Designing an antibody against a small CPxCG-related zinc finger protein

The surface this antibody covers on its target, a small CPxCG-related zinc finger protein, is made of helices and neighbouring loops, with hydrophobic side chains bordered by acidic ones. All structures and outcomes here are computed, so each statement about binding is a prediction from a modelled interface rather than a measurement.

Target: MAQDSDDGPSVPIVCDQCETTARVPLPELAETLEGHNDRLHDGEERAVVDPAVADSLADLIADDLGLLDGA

Starting antibody Fv: VH: EVQLVESGGGLVQPGGSLRLSCAASGYTFSTYNMHWVRQAPGKGLEWIGGIFTRIGIAIFSPKFKGRFTISADTSKNTAYLQMNSLRAEDTAVYYCARSESEFYFDYWGQGTLVTVSS VL: DIQMTQSPSSLSASVGDRVTITCRASSSDSNNYLHWYQQKPGKAPKLLIYSTSSLQSGVPSRFSGSRSGTDFTLTISSLQPEDFATYYCQQYIRSVRTLTFGQGTKVEIK

A model of the two together, with the target as the first chain:
């Protein structure tokens, strides 16, 4: 992880099956979820955004559409 | 060939609930976002909301936030619109539409009719 | 409340005519990302122009899009029989966190 990266909000993710949590910068969120799920869960969506922050994240995304791009 | 197929429309009483499905094929589902747009008879197009399929996060038009929810199941290449507390003014054809960045809709489904009537 | 004003609401034209449809954002918050759709009765909308002026694959070159200030224009250089339809503009408006369509312009045969 870059030592001095402050590129916006950090998003908590959880995986119940691995019993892990992590905080991920928003620009890395999709890749991090996909990487975890591909490597550890055969592509099943076991790692997710922490449900406790899903609504707050949706509001943040709606304020700044440049934060997440589709392909 | 990209195809989007909506299903689950029908007649429902006021106050009722209905779940619509949008089955996608012909592309990698998670690389595009999915949106729901409706059109009341004789009226224009109205955006309901969308889901960022890669992260499972939905955004909504302020008008619909709280009554409607959007979800996706990437293992089934399907997006869903859950509609609750339906009213007569929710009668419309409901479309799903795929988006790239900047939220333009390059492919649309055929639409499914929802009629809310006593 | 941010709305797009699309004009005219309807027009009558003949095959071969040049047709111009305008969409104006009601605030300065919009950017270059306005899109145009065609809809025929009983069918879903079809994307024509994205990001103001980019022509969607498979759309005839007689369709073009442009911008002047807050006014966005769809032009059909020589109207064909298959172009009689309703046209919508669409934009995402960051300040109110909503994606909006214009009210539509119905192009009818004269």
């Amino acid at each position: 992880m870059a030592q001095d990266s402050d590129d916006g909000p950090s998003v908590p993710i959880v995986c119940d099956q691995c019993e892990t949590t992590a905080r991920v910068p928003l620009p890395e969120l999709a890749e991090t979820l996909e990487g975890h799920n591909d490597r550890l869960h055969d592509g099943e969506e076991r790692a997710v955004v922490d449900p406790a922050v899903a609504d707050s994240l949706a509001d943040l995304i709606a304020d700044d559409l440049g934060l997440l791009d589709g392909a | 060939e990209v195809q989007l197929v909506e299903s689950g429309g029908g007649l429902v009483q006021p106050g009722g609930s209905l779940r619509l499905s949008c089955a996608a094929s012909g592309y990698t589902f998670s690389t595009y976002n999915m949106h729901w747009v409706r059109q009341a008879p004789g009226k224009g197009l109205e955006w309901i909301g969308g889901i960022f399929t890669r992260i499972g996060i939905a955004i909504f038009s302020p008008k619909f936030k709280g009554r409607f929810t959007i979800s996706a199941d990437t293992s089934k290449n399907t997006a869903y619109l859950q509609m609750n507390s339906l009213r007569a003014e929710d009668t419309a054809v409901y479309y799903c539409a795929r988006s790239e960045s900047e939220f333009y809709f390059d492919y649309w489904g055929q639409g499914t009719l929802v009629t809310v009537s006593s | 409340d941010i709305q797009m004003t699309q004009s005219p609401s309807s027009l009558s034209a003949s095959v071969g005519d040049r047709v111009t449809i305008t969409c104006r954002a009601s605030s300065s918050d919009s950017n270059n990302y306005l899109h145009w759709y065609q809809q025929k009765p009983g069918k879903a909308p079809k994307l024509l122009i994205y990001s103001t002026s980019s022509l969607q694959s498979g759309v005839p070159s007689r369709f073009s899009g442009s911008r002047s200030g807050t006014d966005f224009t769809l032009t059909i250089s020589s109207l064909q029989p298959e172009d009689f339809a309703t046209y919508y503009c669409q934009q995402y408006i960051r300040s109110v966190r909503t994606l909006t369509f214009g009210q539509g312009t119905k192009v009818e045969i004269k």

Numbering runs sequentially along each chain. Antibody residues are marked heavy or light, and unmarked residues belong to the target. At the start, heavy CDR-H2 lies across the hydrophobic surface from L29 to L68, while heavy CDR-H3 and light CDR-L3 meet the stretch from A62 to L65. Each step modifies the parent, meaning the best design so far, and is compared with it.

Step 1. What do heavy R54S in CDR-H2, heavy F103L in CDR-H3 and light Y92W in CDR-L3 do together? Result: They are predicted to boost binding, and this design becomes the parent. Heavy S54 gives up the arginine's salt bridge to E34 and only grazes A30 and L33. Heavy L103 keeps the contact with L65, and light W92 packs against both A62 and L65. Elsewhere, light R94 reaches D63, while heavy I57 loses I61 and heavy K65 loses its salt bridge to D59. Better packing may outweigh the losses, but no single substitution can take the credit.

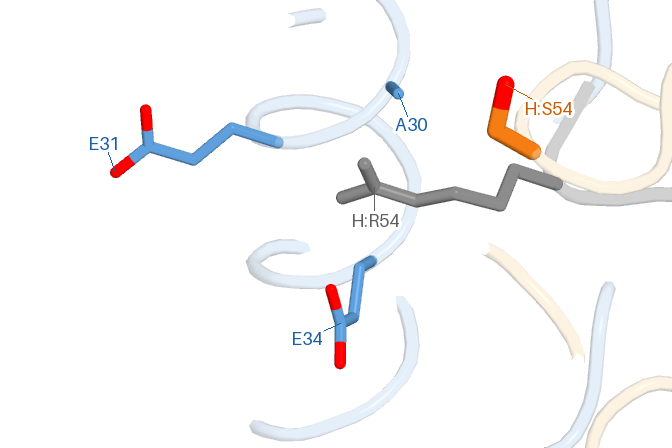
Heavy R54S near target A30, E31 and E34, with the old side chain gray, the new one orange and target residues blue. These views use one predicted model apiece and draw its polar contacts as dashes; a bond that most other predictions lack is treated as absent in the text.

Step 2. How does CDR-H2 respond to heavy F52T, S54D and A58S? Result: The design is predicted to bind much more weakly. No reliable pose emerges, so explanations are tentative. In the parent, heavy F52 rests on I61 and L68, whereas the other two positions hardly reach the target. Threonine probably covers too little of that hydrophobic pair.

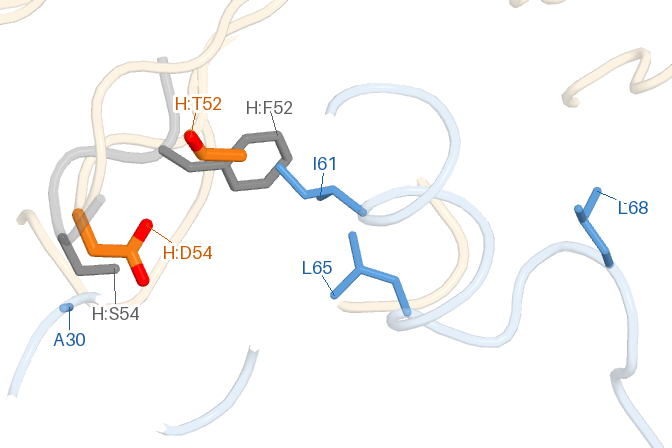
Heavy F52T and S54D with target A30, I61, L65 and L68.

Step 3. What about heavy F52V, S54K and, in CDR-H3, S101R? Result: The modelled interaction gets far weaker, and the pose is uncertain. Positive charges might seem to suit an acidic target, but this design also removes the ring from I61 and L68 and replaces the serine that hydrogen-bonds to D69.

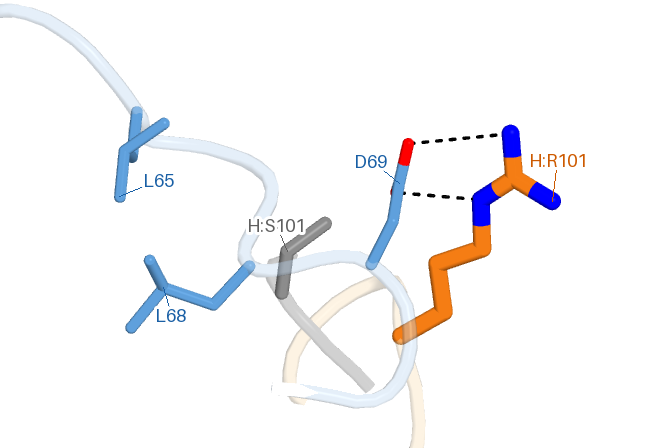
Heavy S101R beside target L65, L68 and D69.

Step 4. Suppose CDR-H2 takes heavy F52L, I55L and I57T? Result: This is predicted to destabilize the complex greatly, leaving no trustworthy pose. In the parent, heavy I55 sits against L29, A30, L33 and L68, and heavy I57 against V49, A54, L57 and A58. Three hydrophobic contacts are reshaped at once, so the cost cannot be apportioned.

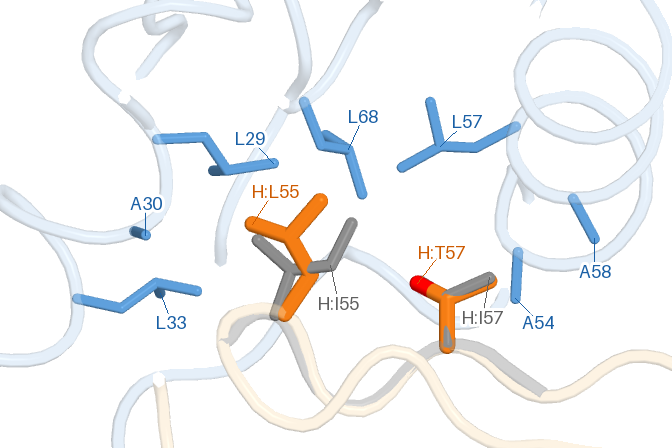
Heavy I55L and I57T laid onto the parent's pose, with target L29, A30, L33, A54, L57, A58 and L68.

Step 5. What follows from heavy S54I with light R94K and R97S in CDR-L3? Result: The design is predicted to bind more weakly. Heavy I54 gains packing on A30 and E34, and heavy K65 regains its bridge to D59. However, light K94 lets go of D63, and heavy S101 of D69. Light S97 hydrogen-bonds to the backbone of A62 but cannot replace the arginine's salt bridges to D59 and D63, a plausible source of the loss.

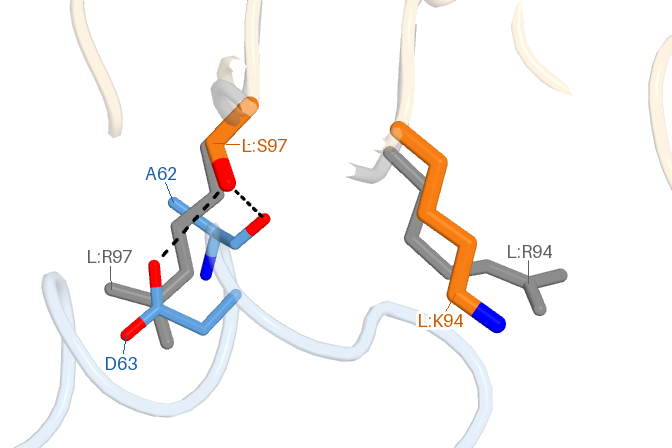
Light R97S and R94K near target A62 and D63, with the old binder laid onto the new pose.

Step 6. What happens with the bulkier heavy I57F, A58V and S101F? Result: Predicted binding diminishes sharply, and the antibody cannot be placed with confidence. A ring may fit poorly where heavy I57 meets V49, A54, L57 and A58, and phenylalanine cannot supply the hydroxyl that heavy S101 offers D69.

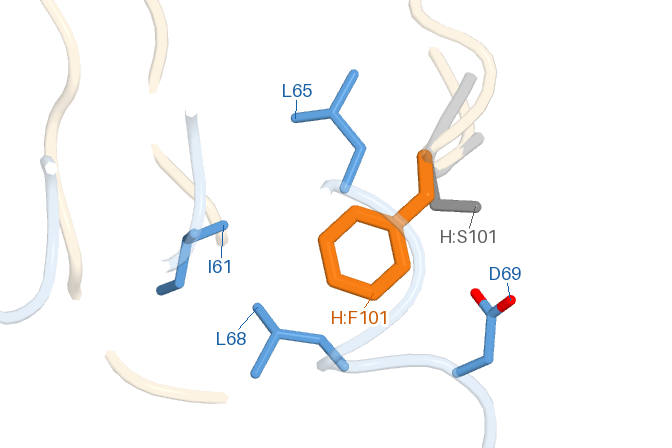
Heavy S101F laid onto the parent's pose, with target I61, L65, L68 and D69.

Step 7. How do heavy F52I, heavy S101R and light N31S in CDR-L1 fare? Result: The modelled interaction gets much weaker, with no dependable pose. Light N31 has no lasting target contact in the parent, so suspicion falls on the heavy substitutions. Isoleucine is hydrophobic, but may not reproduce a flat ring's fit against I61 and L68.

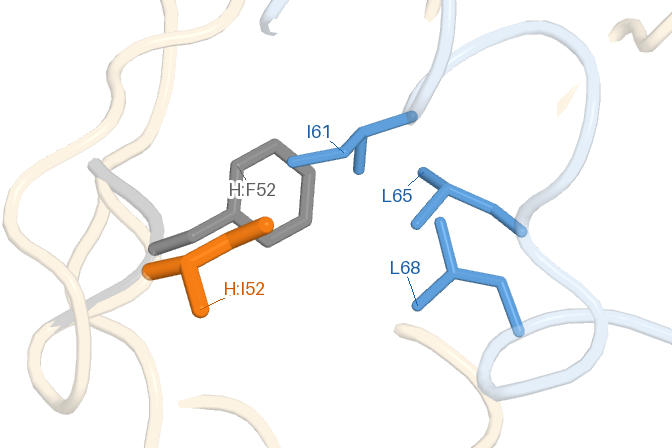
Heavy F52I with target I61, L65 and L68.

Step 8. What if the heavy chain takes S54E, I55E and S101N? Result: The complex is predicted to be strongly destabilized, and its arrangement is unresolved. Heavy E55 would put a charge where isoleucine meets L29, L33 and L68. Burying a carboxylate is costly, and an acidic target probably disfavors both new glutamates.

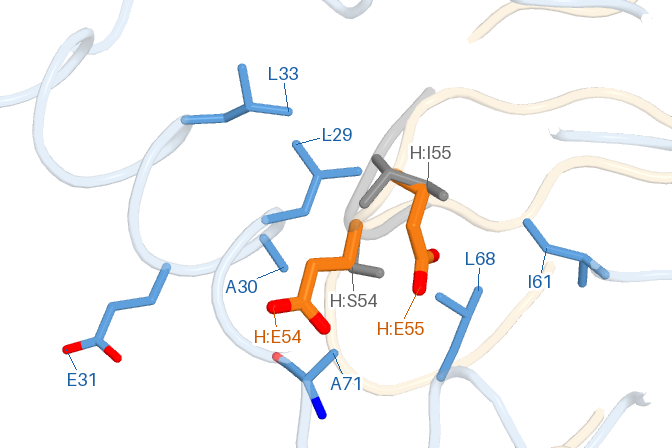
Heavy I55E and S54E laid onto the parent's pose, with target L29, A30, E31, L33, I61, L68 and A71.

Step 9. What does heavy S101F do alone? Result: It is predicted to diminish binding. The ring packs against L68 and D69, but the hydrogen bond to D69 disappears, as does the packing of framework residue heavy T74 on E45. Added surface apparently fails to repay those losses. The drop is milder than in step 6, suggesting that the other substitutions there also cost something.

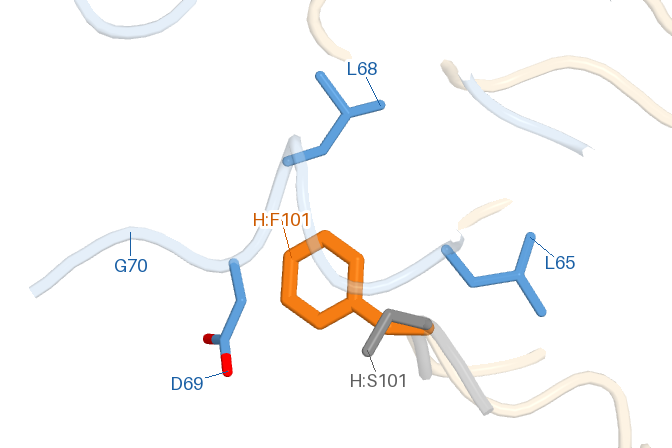
Heavy S101F with target L65, L68, D69 and G70.

Step 10. Consider heavy S54K, I55L and S101R: how do they compare? Result: The design is predicted to bind far more weakly, without a credible pose. Heavy F52 is intact this time, so the ring alone is not enough. Altered branching against L29 and L33, the new charges or replacing the serine at D69 could each contribute.

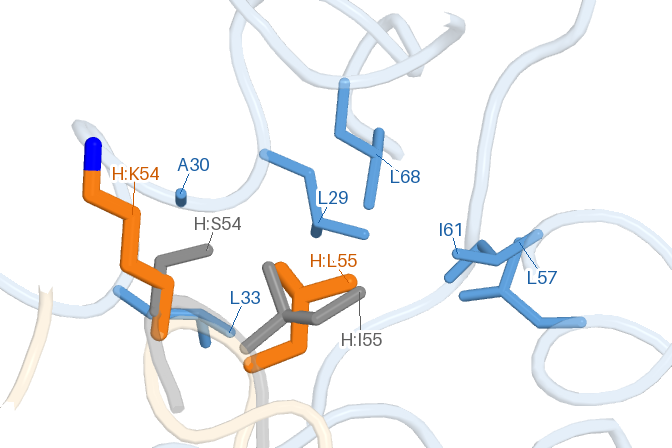
Heavy I55L and S54K with target L29, A30, L33, L57, I61 and L68.

Step 11. What does light R94Y do in CDR-L3? Result: It is predicted to stabilize the complex and is carried into the new parent. The arginine leans on D63 without forming a salt bridge, whereas tyrosine packs against A62, D63 and L65. This position seems to gain more from a broad ring than from a charge.

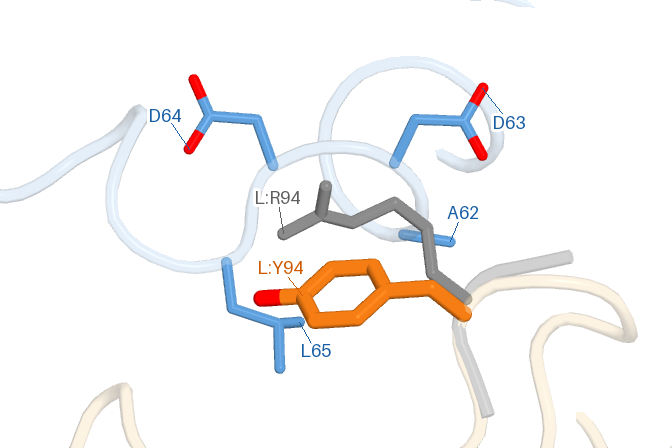
Light R94Y with target A62, D63, D64 and L65.

Step 12. And heavy S101T? Result: Predicted binding is essentially unchanged, so the parent keeps serine. Threonine preserves the hydrogen bond to D69 and adds contact with L65. Compared with step 9, this suggests that a small hydroxyl side chain matters more here than extra packing.

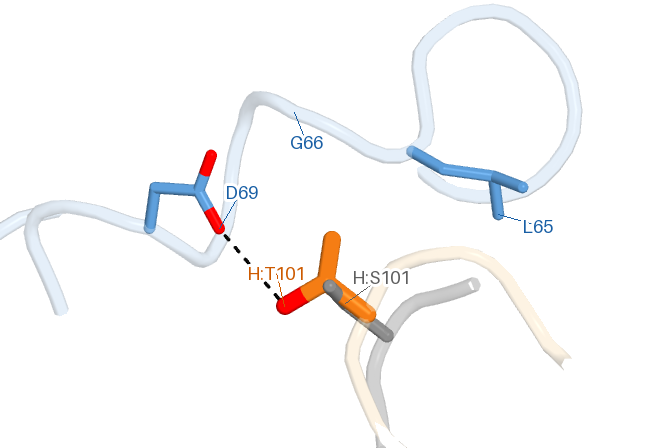
Heavy S101T with target L65, G66 and D69.

Step 13. What is the effect of light R97V? Result: The modelled interaction gets far weaker. Valine still touches A62, but the salt bridges to D59 and D63 are gone. Unlike the arginine replaced in step 11, this one pairs its charge with the target, which likely explains its value.

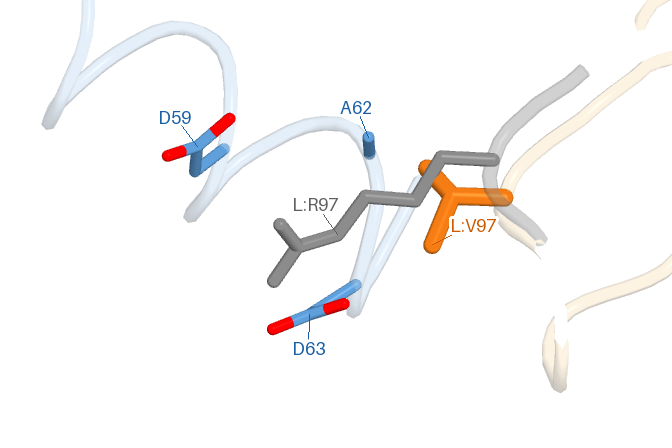
Light R97V with target D59, A62 and D63.

Step 14. What comes of heavy S30R in CDR-H1, F52Y in CDR-H2 and S99G in CDR-H3? Result: The design is predicted to bind more tightly and becomes the parent. Heavy R30 forms a salt bridge to E34 where serine had no steady contact. Heavy Y52 keeps a ring on I61 and L68, and heavy position 99 makes no stable contact before or after. The new bridge is an attractive explanation, but it is not tested alone.

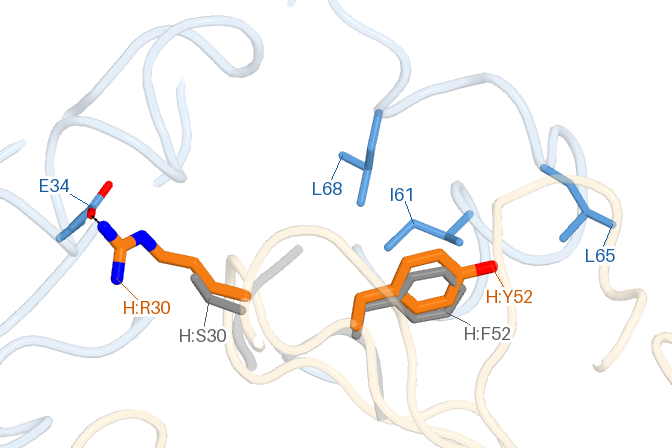
Heavy F52Y and S30R with target E34, I61, L65 and L68.

Step 15. How about heavy S101G with light Y94F and R97N? Result: Together they are predicted to diminish binding. Heavy G101 loses the hydrogen bond to D69. Light F94 retains D63 and L65, but loses A62 and the tyrosine's hydrogen bond to the L65 backbone. Light N97 touches A62 without either salt bridge. The contacts do not explain why all this costs less than light R97V alone.

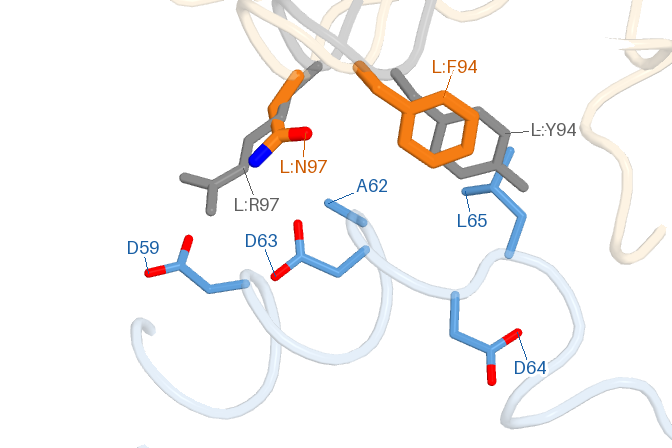
Light Y94F and R97N with target D59, A62, D63, D64 and L65.

Step 16. What does heavy Y52R do? Result: It is predicted to destabilize the complex severely, and no convincing pose remains. A flexible, charged side chain replaces the ring on I61 and L68. This isolated substitution supports the inference that the position prefers an aromatic residue.

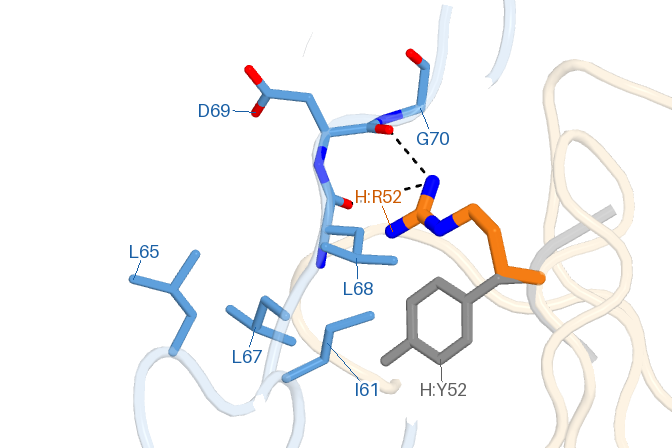
Heavy Y52R with target I61, L65, L67, L68, D69 and G70.

Step 17. Where do heavy I55M, S101G and L103M lead? Result: Predicted binding is much weaker, and the pose is in doubt. Glycine removes the hydroxyl that meets D69, while flexible methionines may fit less snugly than heavy I55 around L29 and L33 or heavy L103 on L65.

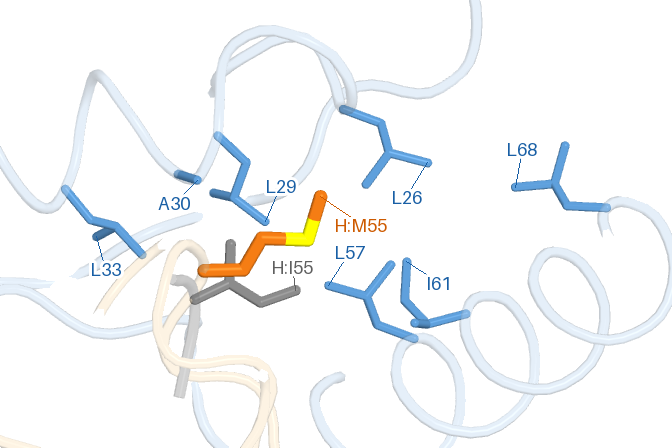
Heavy I55M with target L26, L29, A30, L33, L57, I61 and L68.

Step 18. What happens with heavy I57S? Result: The modelled interaction gets far weaker, with no secure placement of the antibody. Serine is probably too small and polar to cover V49, A54, L57 and A58 as isoleucine does.

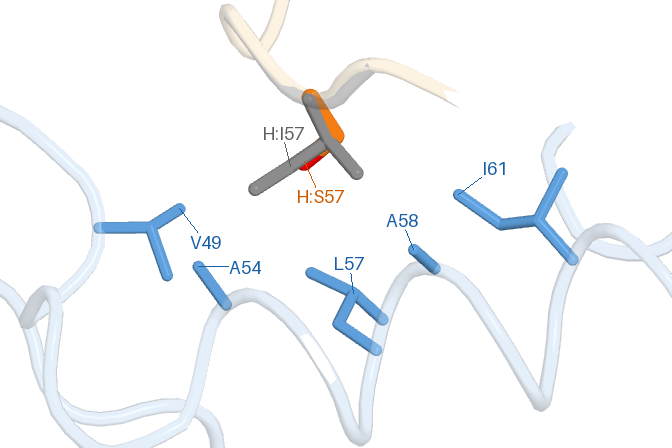
Heavy I57S laid onto the parent's pose, with target V49, A54, L57, A58 and I61.

The best design overall comes from step 14. It carries heavy S30R, F52Y, R54S, S99G and F103L with light Y92W and R94Y. It is predicted to bind far more tightly than the starting antibody, although confidence in its interface is only moderate.

Final design: VH: EVQLVESGGGLVQPGGSLRLSCAASGYTFRTYNMHWVRQAPGKGLEWIGGIYTSIGIAIFSPKFKGRFTISADTSKNTAYLQMNSLRAEDTAVYYCARGESELYFDYWGQGTLVTVSS VL: DIQMTQSPSSLSASVGDRVTITCRASSSDSNNYLHWYQQKPGKAPKLLIYSTSSLQSGVPSRFSGSRSGTDFTLTISSLQPEDFATYYCQQWIYSVRTLTFGQGTKVEIK

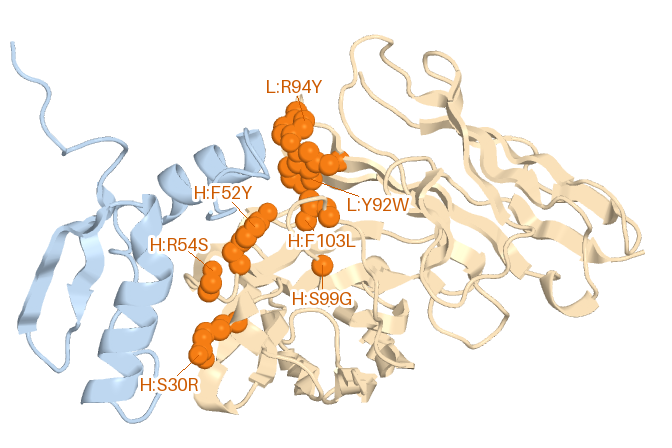
The final complex, with the target pale blue, the binder pale orange and side chains that differ from the start as orange spheres.

What does this target want from a binder? The predictions favor a hydrophobic centre in CDR-H2: an aromatic ring at heavy 52 against I61 and L68, and isoleucines at heavy 55 and 57, though heavy 55 is only ever changed in combination. Around L65, the favored design places leucine at heavy 103, tryptophan at light 92 and tyrosine at light 94. At the acidic rim, the predictions favor arginine at light 97 for D59 and D63, serine or threonine at heavy 101 for D69 and, less certainly, arginine at heavy 30 for E34. They disfavor charged or small polar residues in the hydrophobic centre, bulk at heavy 101, and giving up the salt bridges of light R97.